How does a small helical protein grip a surface where greasy side chains lie among charged ones? Covering methionine, valine and phenylalanine is favorable, but a charge buried along with them costs energy unless it finds a partner. That was the problem posed by the glucose-specific EIIA component of the PTS system from Chromobacteriaceae. Nothing here was measured: every structure and every effect on binding was computed.

The target sequence was: MSSITLVAPFSGSVVALANVPDPVFSGLMMGDGLGLNPTSNTLIAPCDGTITQVARTGHALTLTAANGAEVLMHIGIDTVKLNGQGFKPLVRQGQQVKKGDKLIDVDFAGIKGKVPSLTSVVVIANSDEYTLSAKATGSLSAGQSAFMTVTSR

The starting minibinder, 87 residues long, was: MSESRLERLLERLLDRLENVDPDDEELISRLIIYIATLLDMLFKSSERYVDYKRIATEAVKKVYKERGDSPEVRKAIEVFRRAIKKF

Co-folded model of the target and the binder:
């Protein structure tokens, strides 16, 4: 049994996954996790790990943590349709990162109004193998606030 | 080689798309968009990318035949086609 605590990958206000405005995420089809309405513009690594996938459009990526949890971070809703506009990946597949490292710069001001929501999500793609606990509430500070705890079964 | 968790998610979404209520245009559209996103993420990391692209393309073609009358579904299909035709 091994446990990691993720820190907030953006500053912002927490959204329970059930309240994310997208039935694929809120229906747990991508895994269990937690949403966030961002107030900062740089996605940071919520834990140490290896970047395992980066969307070509720059709006999503995965990080594999030391305990094997596959952390999928998806920025905004429908942001794949922006075809990379507003997203600048700062990392590449295979790169090792430490908690707090910058991952993607996002021009939220420039994309607001072009997508239905800026609500972003962090899900554990293999969450059926983990227990998620201590999910945060309220307003968080990127890199400082605890976000949720991911424990291997 | 073991299957990545994103490959398993993609297979799950494809299965849902095949079994979705054909009148649920929102869920159909959302599933297509995230299938496109997962393919975009798997492009350089999956040995099975070409197979997944073919399977997903066939699934989306069937949706077009059944619900291509829906503007919402057509928009999602356009996003999918653009994502997979890149390069």
């Amino acid at each position: 049994m091994s446990s990691i605590t993720l820190v907030a990958p953006f500053s912002g206000s927490v959204v329970a996954l059930a309240n994310v405005p997208d039935p694929v995420f809120s229906g747990l089809m991508m895994g269990d996790g937690l949403g966030l309405n961002p107030t900062s513009n740089t996605l940071i690594a919520p834990c140490d790990g290896t970047i395992t996938q980066v969307a070509r459009t720059g709006h999503a990526l995965t990080l594999t943590a030391a305990n094997g949890a596959e952390v999928l971070m998806h920025i905004g809703i429908d942001t794949v349709k922006l075809n990379g506009q507003g997203f600048k990946p700062l990392v590449r597949q295979g790169q090792q990162v430490k908690k707090g490292d910058k991952l993607i710069d996002v021009d939220f001001a420039g994309i607001k109004g072009k997508v239905p929501s800026l609500t972003s999500v962090v899900v554990i793609a293999n969450s059926d193998e983990y227990t998620l606990s201590a999910k945060a509430t309220g307003s968080l500070s990127a890199g400082q606030s605890a976000f949720m705890t991911v424990t291997s079964r | 080689m073991s299957e990545s968790r994103l490959e398993r998610l993609l297979e799950r979404l494809l299965d849902r798309l095949e079994n979705v209520d054909p009148d649920d245009e929102e869920l159909i559209s959302r599933l297509i968009i995230y299938i496109a996103t997962l393919l975009d993420m798997l492009f350089k990391s999956s040995e099975r990318y070409v197979d997944y692209k073919r399977i997903a393309t066939e699934a989306v073609k069937k949706v077009y035949k059944e619900r291509g009358d829906s503007p919402e579904v057509r928009k999602a299909i356009e996003v999918f086609r653009r994502a997979i035709k890149k390069f």

In the starting model, the binder's first two helices lay across the target's Val24, Phe25, Met29 and Met30 and reached a strand region around Gln53 and Thr62. Its fourth helix approached the target's Arg56 and Lys81. Each mutant was built on the best design so far, which I'll call the parent.

Here's what Ser45 to Asp did to this binder: it left predicted affinity about the same. The loop serine had only grazed the target's Thr52, Gln53 and Gln93, and aspartate hydrogen-bonded to both glutamines. Such bonds may gain little where water is an equally good partner. The parent stayed.

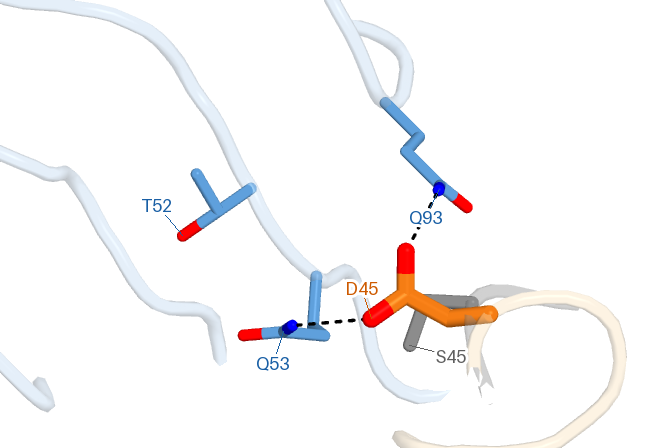
Ser45 to Asp beside the target's Thr52, Gln53 and Gln93, with the old side chain gray, the new one orange and the target's residues blue. Here and below, any dashes link polar atoms that lie close in one sampled model; the discussion ignores those that don't recur across predictions.

Leu6 to Asn, Leu27 to Ser, Tyr49 to Phe and Arg82 to Thr together seemed to diminish predicted affinity sharply. Leu6 had packed against the target's Gln53 and Thr62; asparagine hydrogen-bonded to both but packed only against Gln53. Serine gave up Leu27's contact with target Met29, and neither Phe49 nor Thr82 engaged the target. Lost hydrophobic contact was a plausible cause, though no single substitution could be blamed.

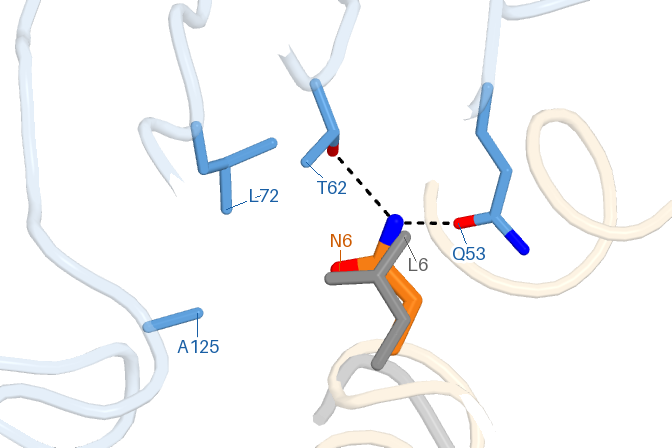
Leu6 to Asn near the target's Gln53, Thr62, Leu72 and Ala125.

Arg30 to Asn with Arg82 to Ile was worth a look, because it impaired modelled binding. Arg30 had formed salt bridges with the target's Asp22 and Asp78. The short asparagine kept only the packing against target Pro23, perhaps leaving those carboxylates without a partner. Ile82 merely brushed the target, where the arginine had held no steady contact.

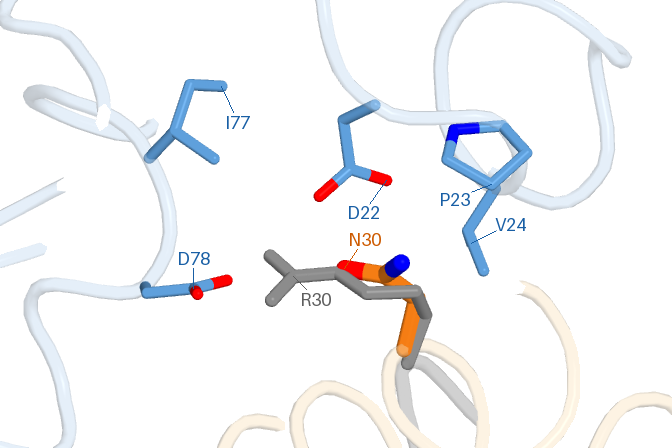
Arg30 to Asn near the target's Asp22, Pro23 and Asp78.

With Leu9 to Lys and Phe87 to His, predicted binding held steady against the parent. Lysine kept the leucine's packing on the target's Met30 and Ala125 and added a hydrogen bond to the Ala125 backbone, its hydrocarbon stem presumably standing in for leucine. His87 settled against target Arg56, which phenylalanine had hardly reached. The pair was not kept.

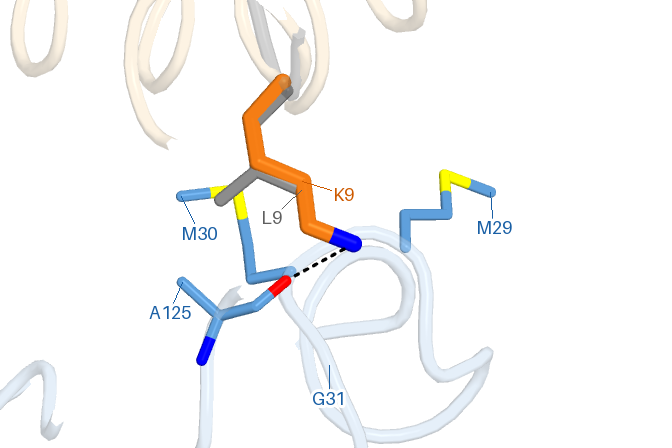
Leu9 to Lys beside the target's Met30 and Ala125.

Next came Leu6 to Phe with Leu9 to Ile, and computed binding was diminished. Ile9 touched the same target residues as leucine had. Phe6, however, left the target's Gln53 for Leu72 and Ala125 while keeping Thr62, and the binder's Met41 lost its packing on target Ala60 and Leu61. The ring may have disturbed the fit of its neighbors.

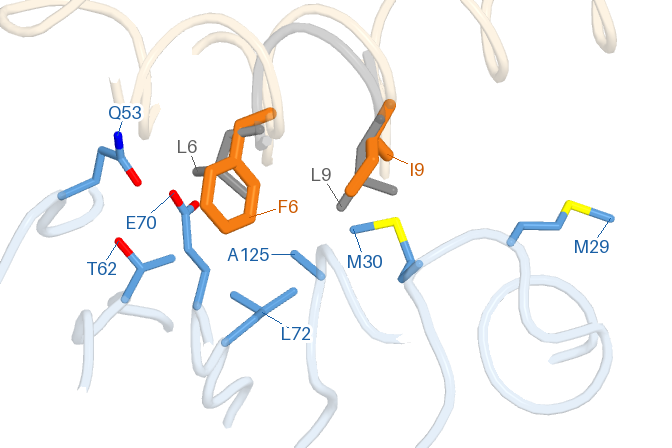
Leu6 to Phe and Leu9 to Ile near the target's Met30, Gln53, Thr62, Leu72 and Ala125.

What did Ile33 to Arg and Ser45 to Ala do? They kept predicted affinity roughly unchanged. Ile33 had skimmed the target's Asp78 and Val80; arginine packed against both and made a salt bridge with Asp78. Ala45, like serine, stayed at the fringe. Perhaps the bridge added little because the binder's Arg30 already served that aspartate. The parent stood.

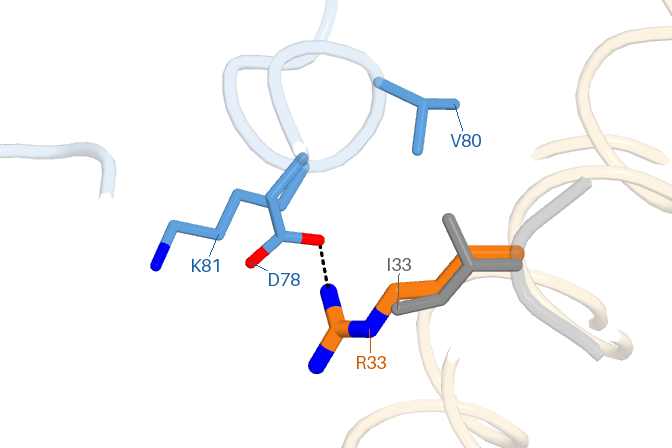
Ile33 to Arg beside the target's Asp78, Val80 and Lys81.

Leu6 to Phe, Leu9 to Tyr, Asp40 to Glu and Lys86 to Arg appeared to cut predicted affinity heavily. Both aromatic rings gained contacts, Phe6 with the target's Leu72 and Ala125, and Tyr9 with the backbone of Gly31 and Ala125. But Glu40, while keeping the salt bridge to target Arg56, lost aspartate's hydrogen bonds to the backbone of Arg56 and Thr57. Arg86 traded a hydrogen bond to target Asn83 for a place beside the like-charged Arg56. Crowding, excess length and repulsion could each have contributed.

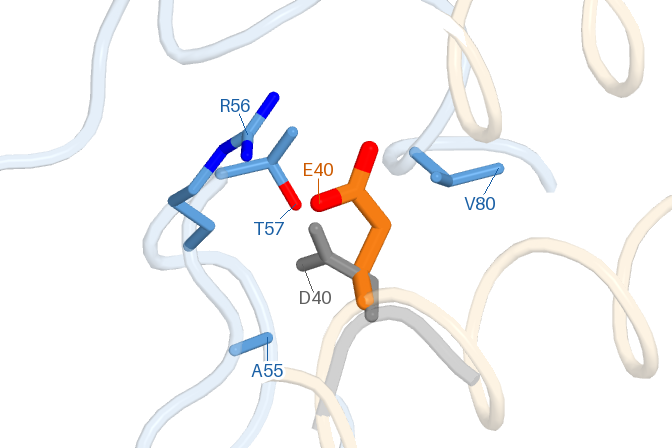
Asp40 to Glu beside the target's Ala55, Arg56 and Thr57.

Ala83 to Glu deserved a look, because it improved predicted binding. The alanine's backbone had hydrogen-bonded to target Arg56. Glutamate instead packed against target Val80, as the binder's Val79 now did too, while the binder's Arg8 replaced Arg5 in a salt bridge with target Glu129. A better-seated fourth helix was one possible reading, though Glu83 formed no salt bridge in this model. This mutant became the parent.

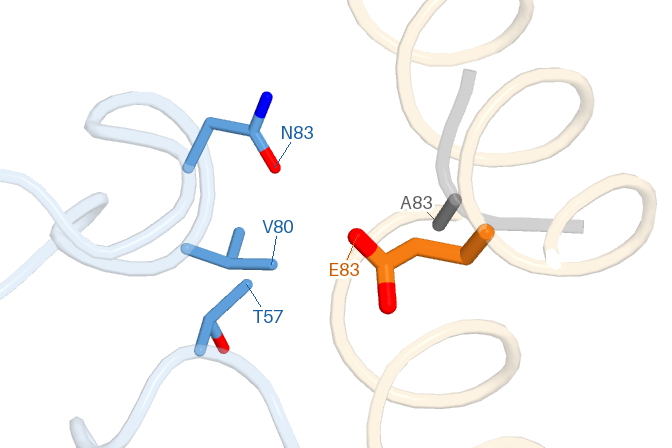
Ala83 to Glu near the target's Thr57, Val80 and Asn83.

For Leu31 to Ile, Met41 to Gln, Ser45 to Leu and Glu83 to Leu, modelled binding deteriorated severely. Met41 had lain against the target's Gln53, Ala55, Ala60 and Leu61, and the polar glutamine kept only Ala55. Position 31 shifted from target Val24 to Met29, Leu45 picked up target Gln93, and Leu83 still touched target Val80. Giving up the methionine's snug fit was the likeliest cost, although it was not isolated.

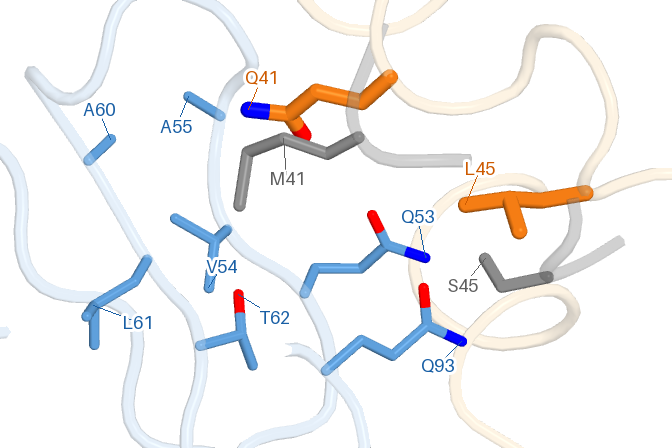
Met41 to Gln and Ser45 to Leu near the target's Gln53, Ala55, Ala60, Leu61 and Gln93.

Then Arg12 to Thr, Glu26 to Gln, Arg82 to Val and Glu83 to Ala were examined together, and predicted binding fell. In this parent, Arg12 and Arg82 hydrogen-bonded to the backbone of the target's Met29 and Val80, respectively, and their shorter replacements made no steady contact. Gln26 let go of target Pro23, and Ala83 of Val80. Every substitution removed something, so the cost may have been shared.

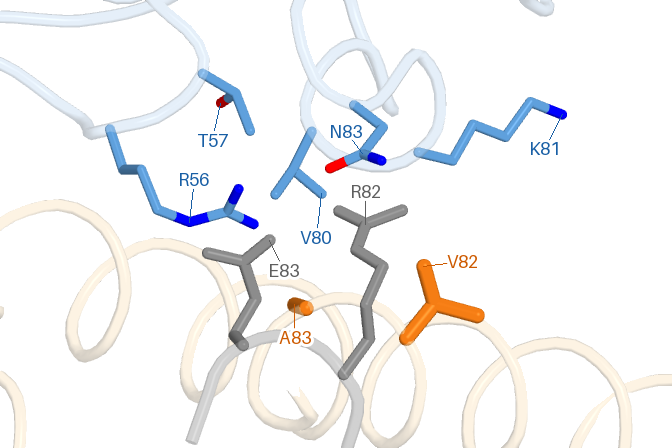
Arg82 to Val and Glu83 to Ala near the target's Arg56, Val80 and Asn83.

Here's what Leu27 to Phe did: it left computed affinity much as it was. Leucine had packed against the target's Pro23 and Met29, and the ring took Pro23 and Val24 instead. One hydrophobic contact apparently paid for another, and the parent was retained.

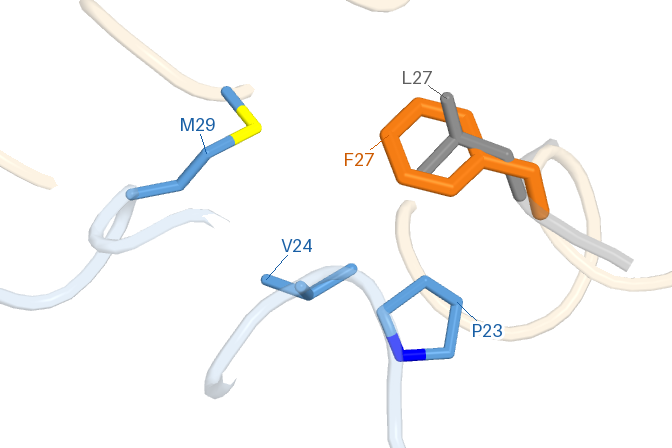
Leu27 to Phe beside the target's Pro23, Val24 and Met29.

Leu9 to Val, Arg30 to Gln, Lys44 to Arg and Tyr49 to Leu seemed to enhance predicted affinity. The smaller Val9 still packed on the target's Met30 and Ala125. Gln30 replaced the salt bridges to target Asp22 and Asp78 with hydrogen bonds to both, something the shorter asparagine had not managed. That suggested reach mattered more than charge here. Arg44, like lysine, only grazed target Gln93, and position 49 stayed off the interface. Credit could not be divided, and all four passed into the new parent.

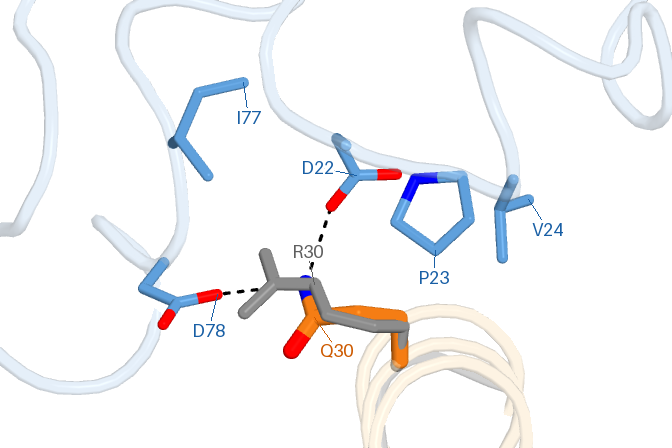
Arg30 to Gln beside the target's Asp22, Pro23 and Asp78.

Leu6 to Phe with Arg12 to Ala merited attention, because it weakened modelled binding. The ring again left the target's Gln53, spreading over Thr62, Glu70, Leu72 and Ala125, and alanine lost Arg12's hydrogen bond to the target's Met29 backbone. Both Phe6 and a shortened residue 12 had appeared in weaker mutants before, so either could have been responsible.

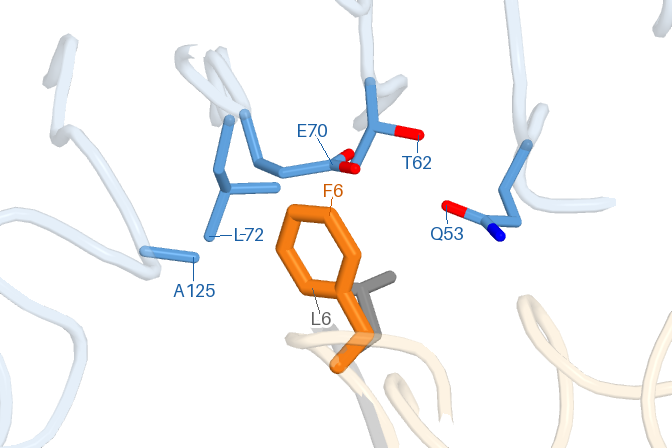
Leu6 to Phe near the target's Gln53, Thr62, Glu70, Leu72 and Ala125.

With Val9 to Ile, Tyr34 to Glu, Asp40 to Leu and Met41 to Gly, predicted binding dropped far below the parent's. Tyr34 had hydrogen-bonded to the target's Asp22 while packing on Val24, Phe25, Met30 and His74. Glutamate kept the Val24 and Phe25 contacts but put a negative charge beside Asp22. Leu40 lost the hydrogen bond and salt bridge to target Arg56, Gly41 vacated the methionine's niche, and Ile9 lost target Ala125. The damage probably had several sources.

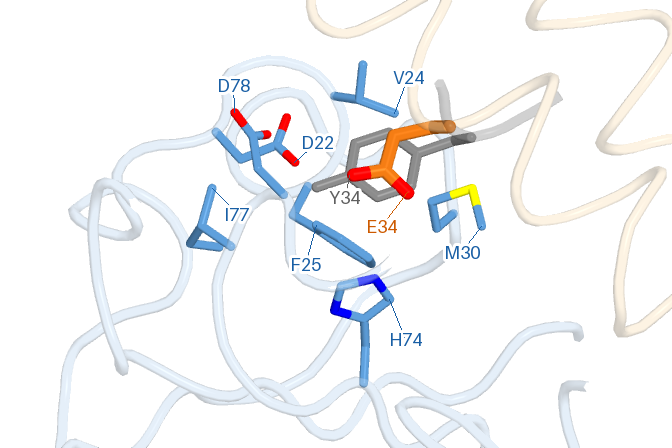
Tyr34 to Glu among the target's Asp22, Val24, Phe25, Met30 and His74.

Ser4 to Gly was examined alone, and computed binding was essentially unaffected. Serine had only brushed the target's Gln53, and glycine made no steady contact, so there was apparently little to lose. The parent kept its serine.

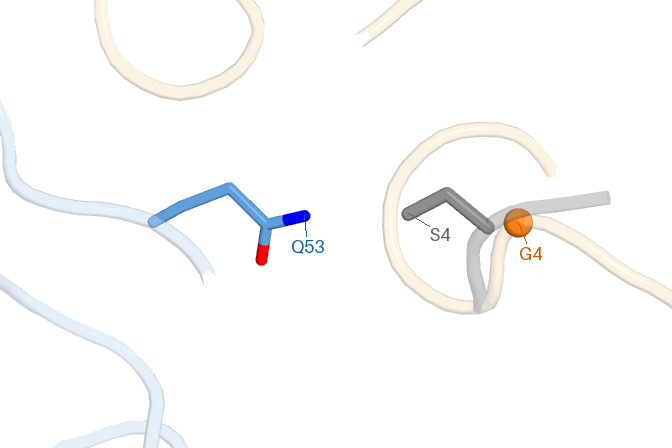
Ser4 to Gly near the target's Gln53.

And what did Arg16 to Glu do? It kept predicted affinity about level. Both side chains packed against the target's Met29, which suggested that this contact used their hydrocarbon stems and was indifferent to charge. Arg16 stayed.

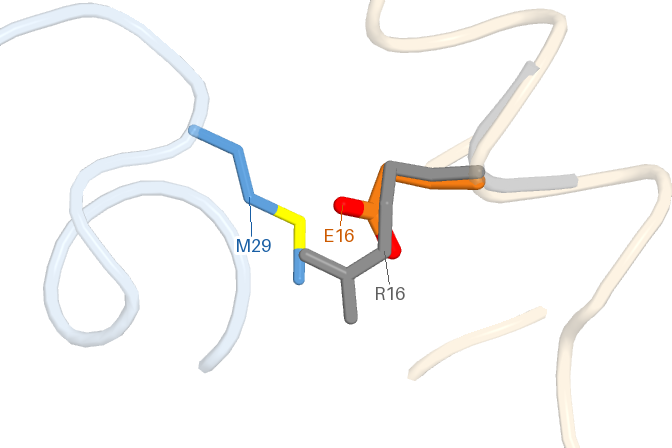
Arg16 to Glu beside the target's Met29.

Arg5 to Pro with Lys86 to Asn appeared to raise predicted affinity. Proline kept the arginine's packing on the target's Glu70 and Asn126, at the start of a helix, where its ring is usually well tolerated. Asn86 gave up lysine's hydrogen bonds and withdrew a positive charge from beside target Arg56. That arginine now formed its salt bridge with the binder's Glu83 rather than Asp40, although binder Arg82 also came close. A firmer helix start or rearranged charges might have helped. Both substitutions were carried forward.

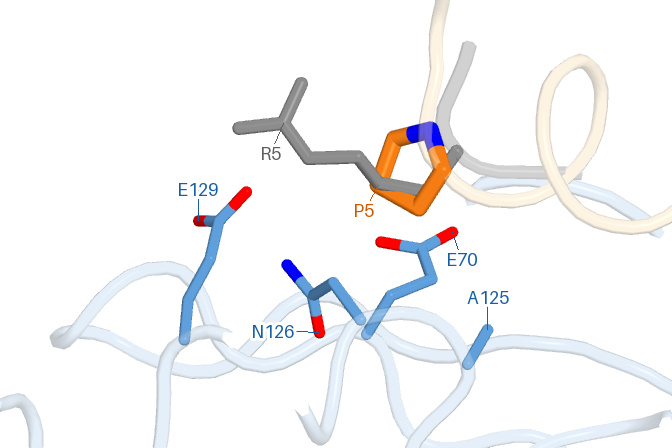
Arg5 to Pro near the target's Glu70, Asn126 and Glu129.

Phe43 to Val with Lys75 to Ser was worth a look, because it hardly moved predicted binding. Neither original side chain held a steady target contact in this parent. Val43 made none either, and Ser75 only skimmed the target's Lys81. The binder's Glu83 slipped off target Val80 at no evident cost, and the parent remained.

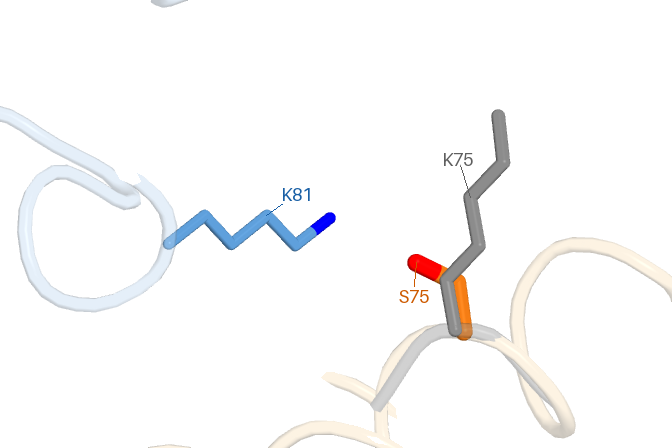
Lys75 to Ser near the target's Lys81.

The best design overall therefore carried Arg5 to Pro, Leu9 to Val, Arg30 to Gln, Lys44 to Arg, Tyr49 to Leu, Ala83 to Glu and Lys86 to Asn. It was predicted to bind far better than the start, with a confidently modelled interface.

Its sequence was: MSESPLERVLERLLDRLENVDPDDEELISQLIIYIATLLDMLFRSSERLVDYKRIATEAVKKVYKERGDSPEVRKAIEVFRREIKNF

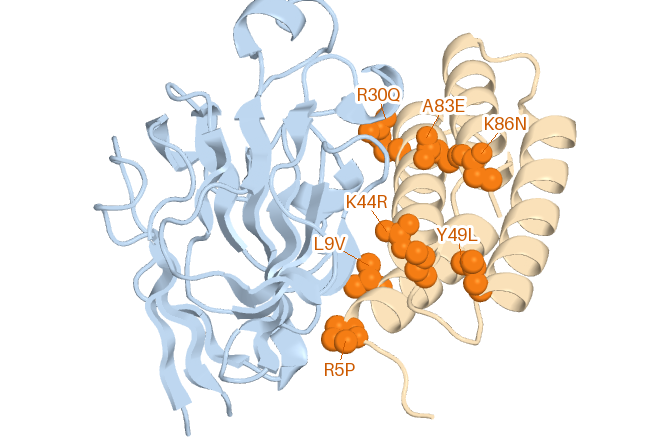
The final complex, with the target pale blue, the binder pale orange and the side chains that differ from the start as orange spheres.

So what did this target want? The predictions favored a closely fitted, largely hydrophobic center. On the binder, that meant Tyr34 over the target's Val24 and Phe25 with a hydrogen bond to Asp22, Met41 against Ala55, Ala60 and Leu61, and Leu6 against Gln53 and Thr62. Nonpolar side chains at binder positions 9, 13, 27, 31 and 38 covered the target's patch from Pro23 to Met30.

Around that center, they favored polar groups of suitable length: glutamine at binder position 30 to reach the target's Asp22 and Asp78, aspartate at 40 for the Arg56 backbone, and arginines at 12 and 82 for the backbone of Met29 and Val80. Glutamate at binder position 83, near the target's Val80 and Arg56, was the only substitution that improved the prediction when made alone. Pro5 and Asn86 were favored as a pair, while binder positions 4, 16, 33, 43, 45 and 75 looked permissive.

The things to avoid came from combined substitutions, so they were less certain: phenylalanine or asparagine at binder position 6, glutamine or glycine at 41, short side chains at 12 and 82, a negative charge at 34 beside the target's Asp22, and arginine at 86 beside its Arg56. Added hydrogen bonds or salt bridges at the rim did not, in themselves, buy predicted affinity.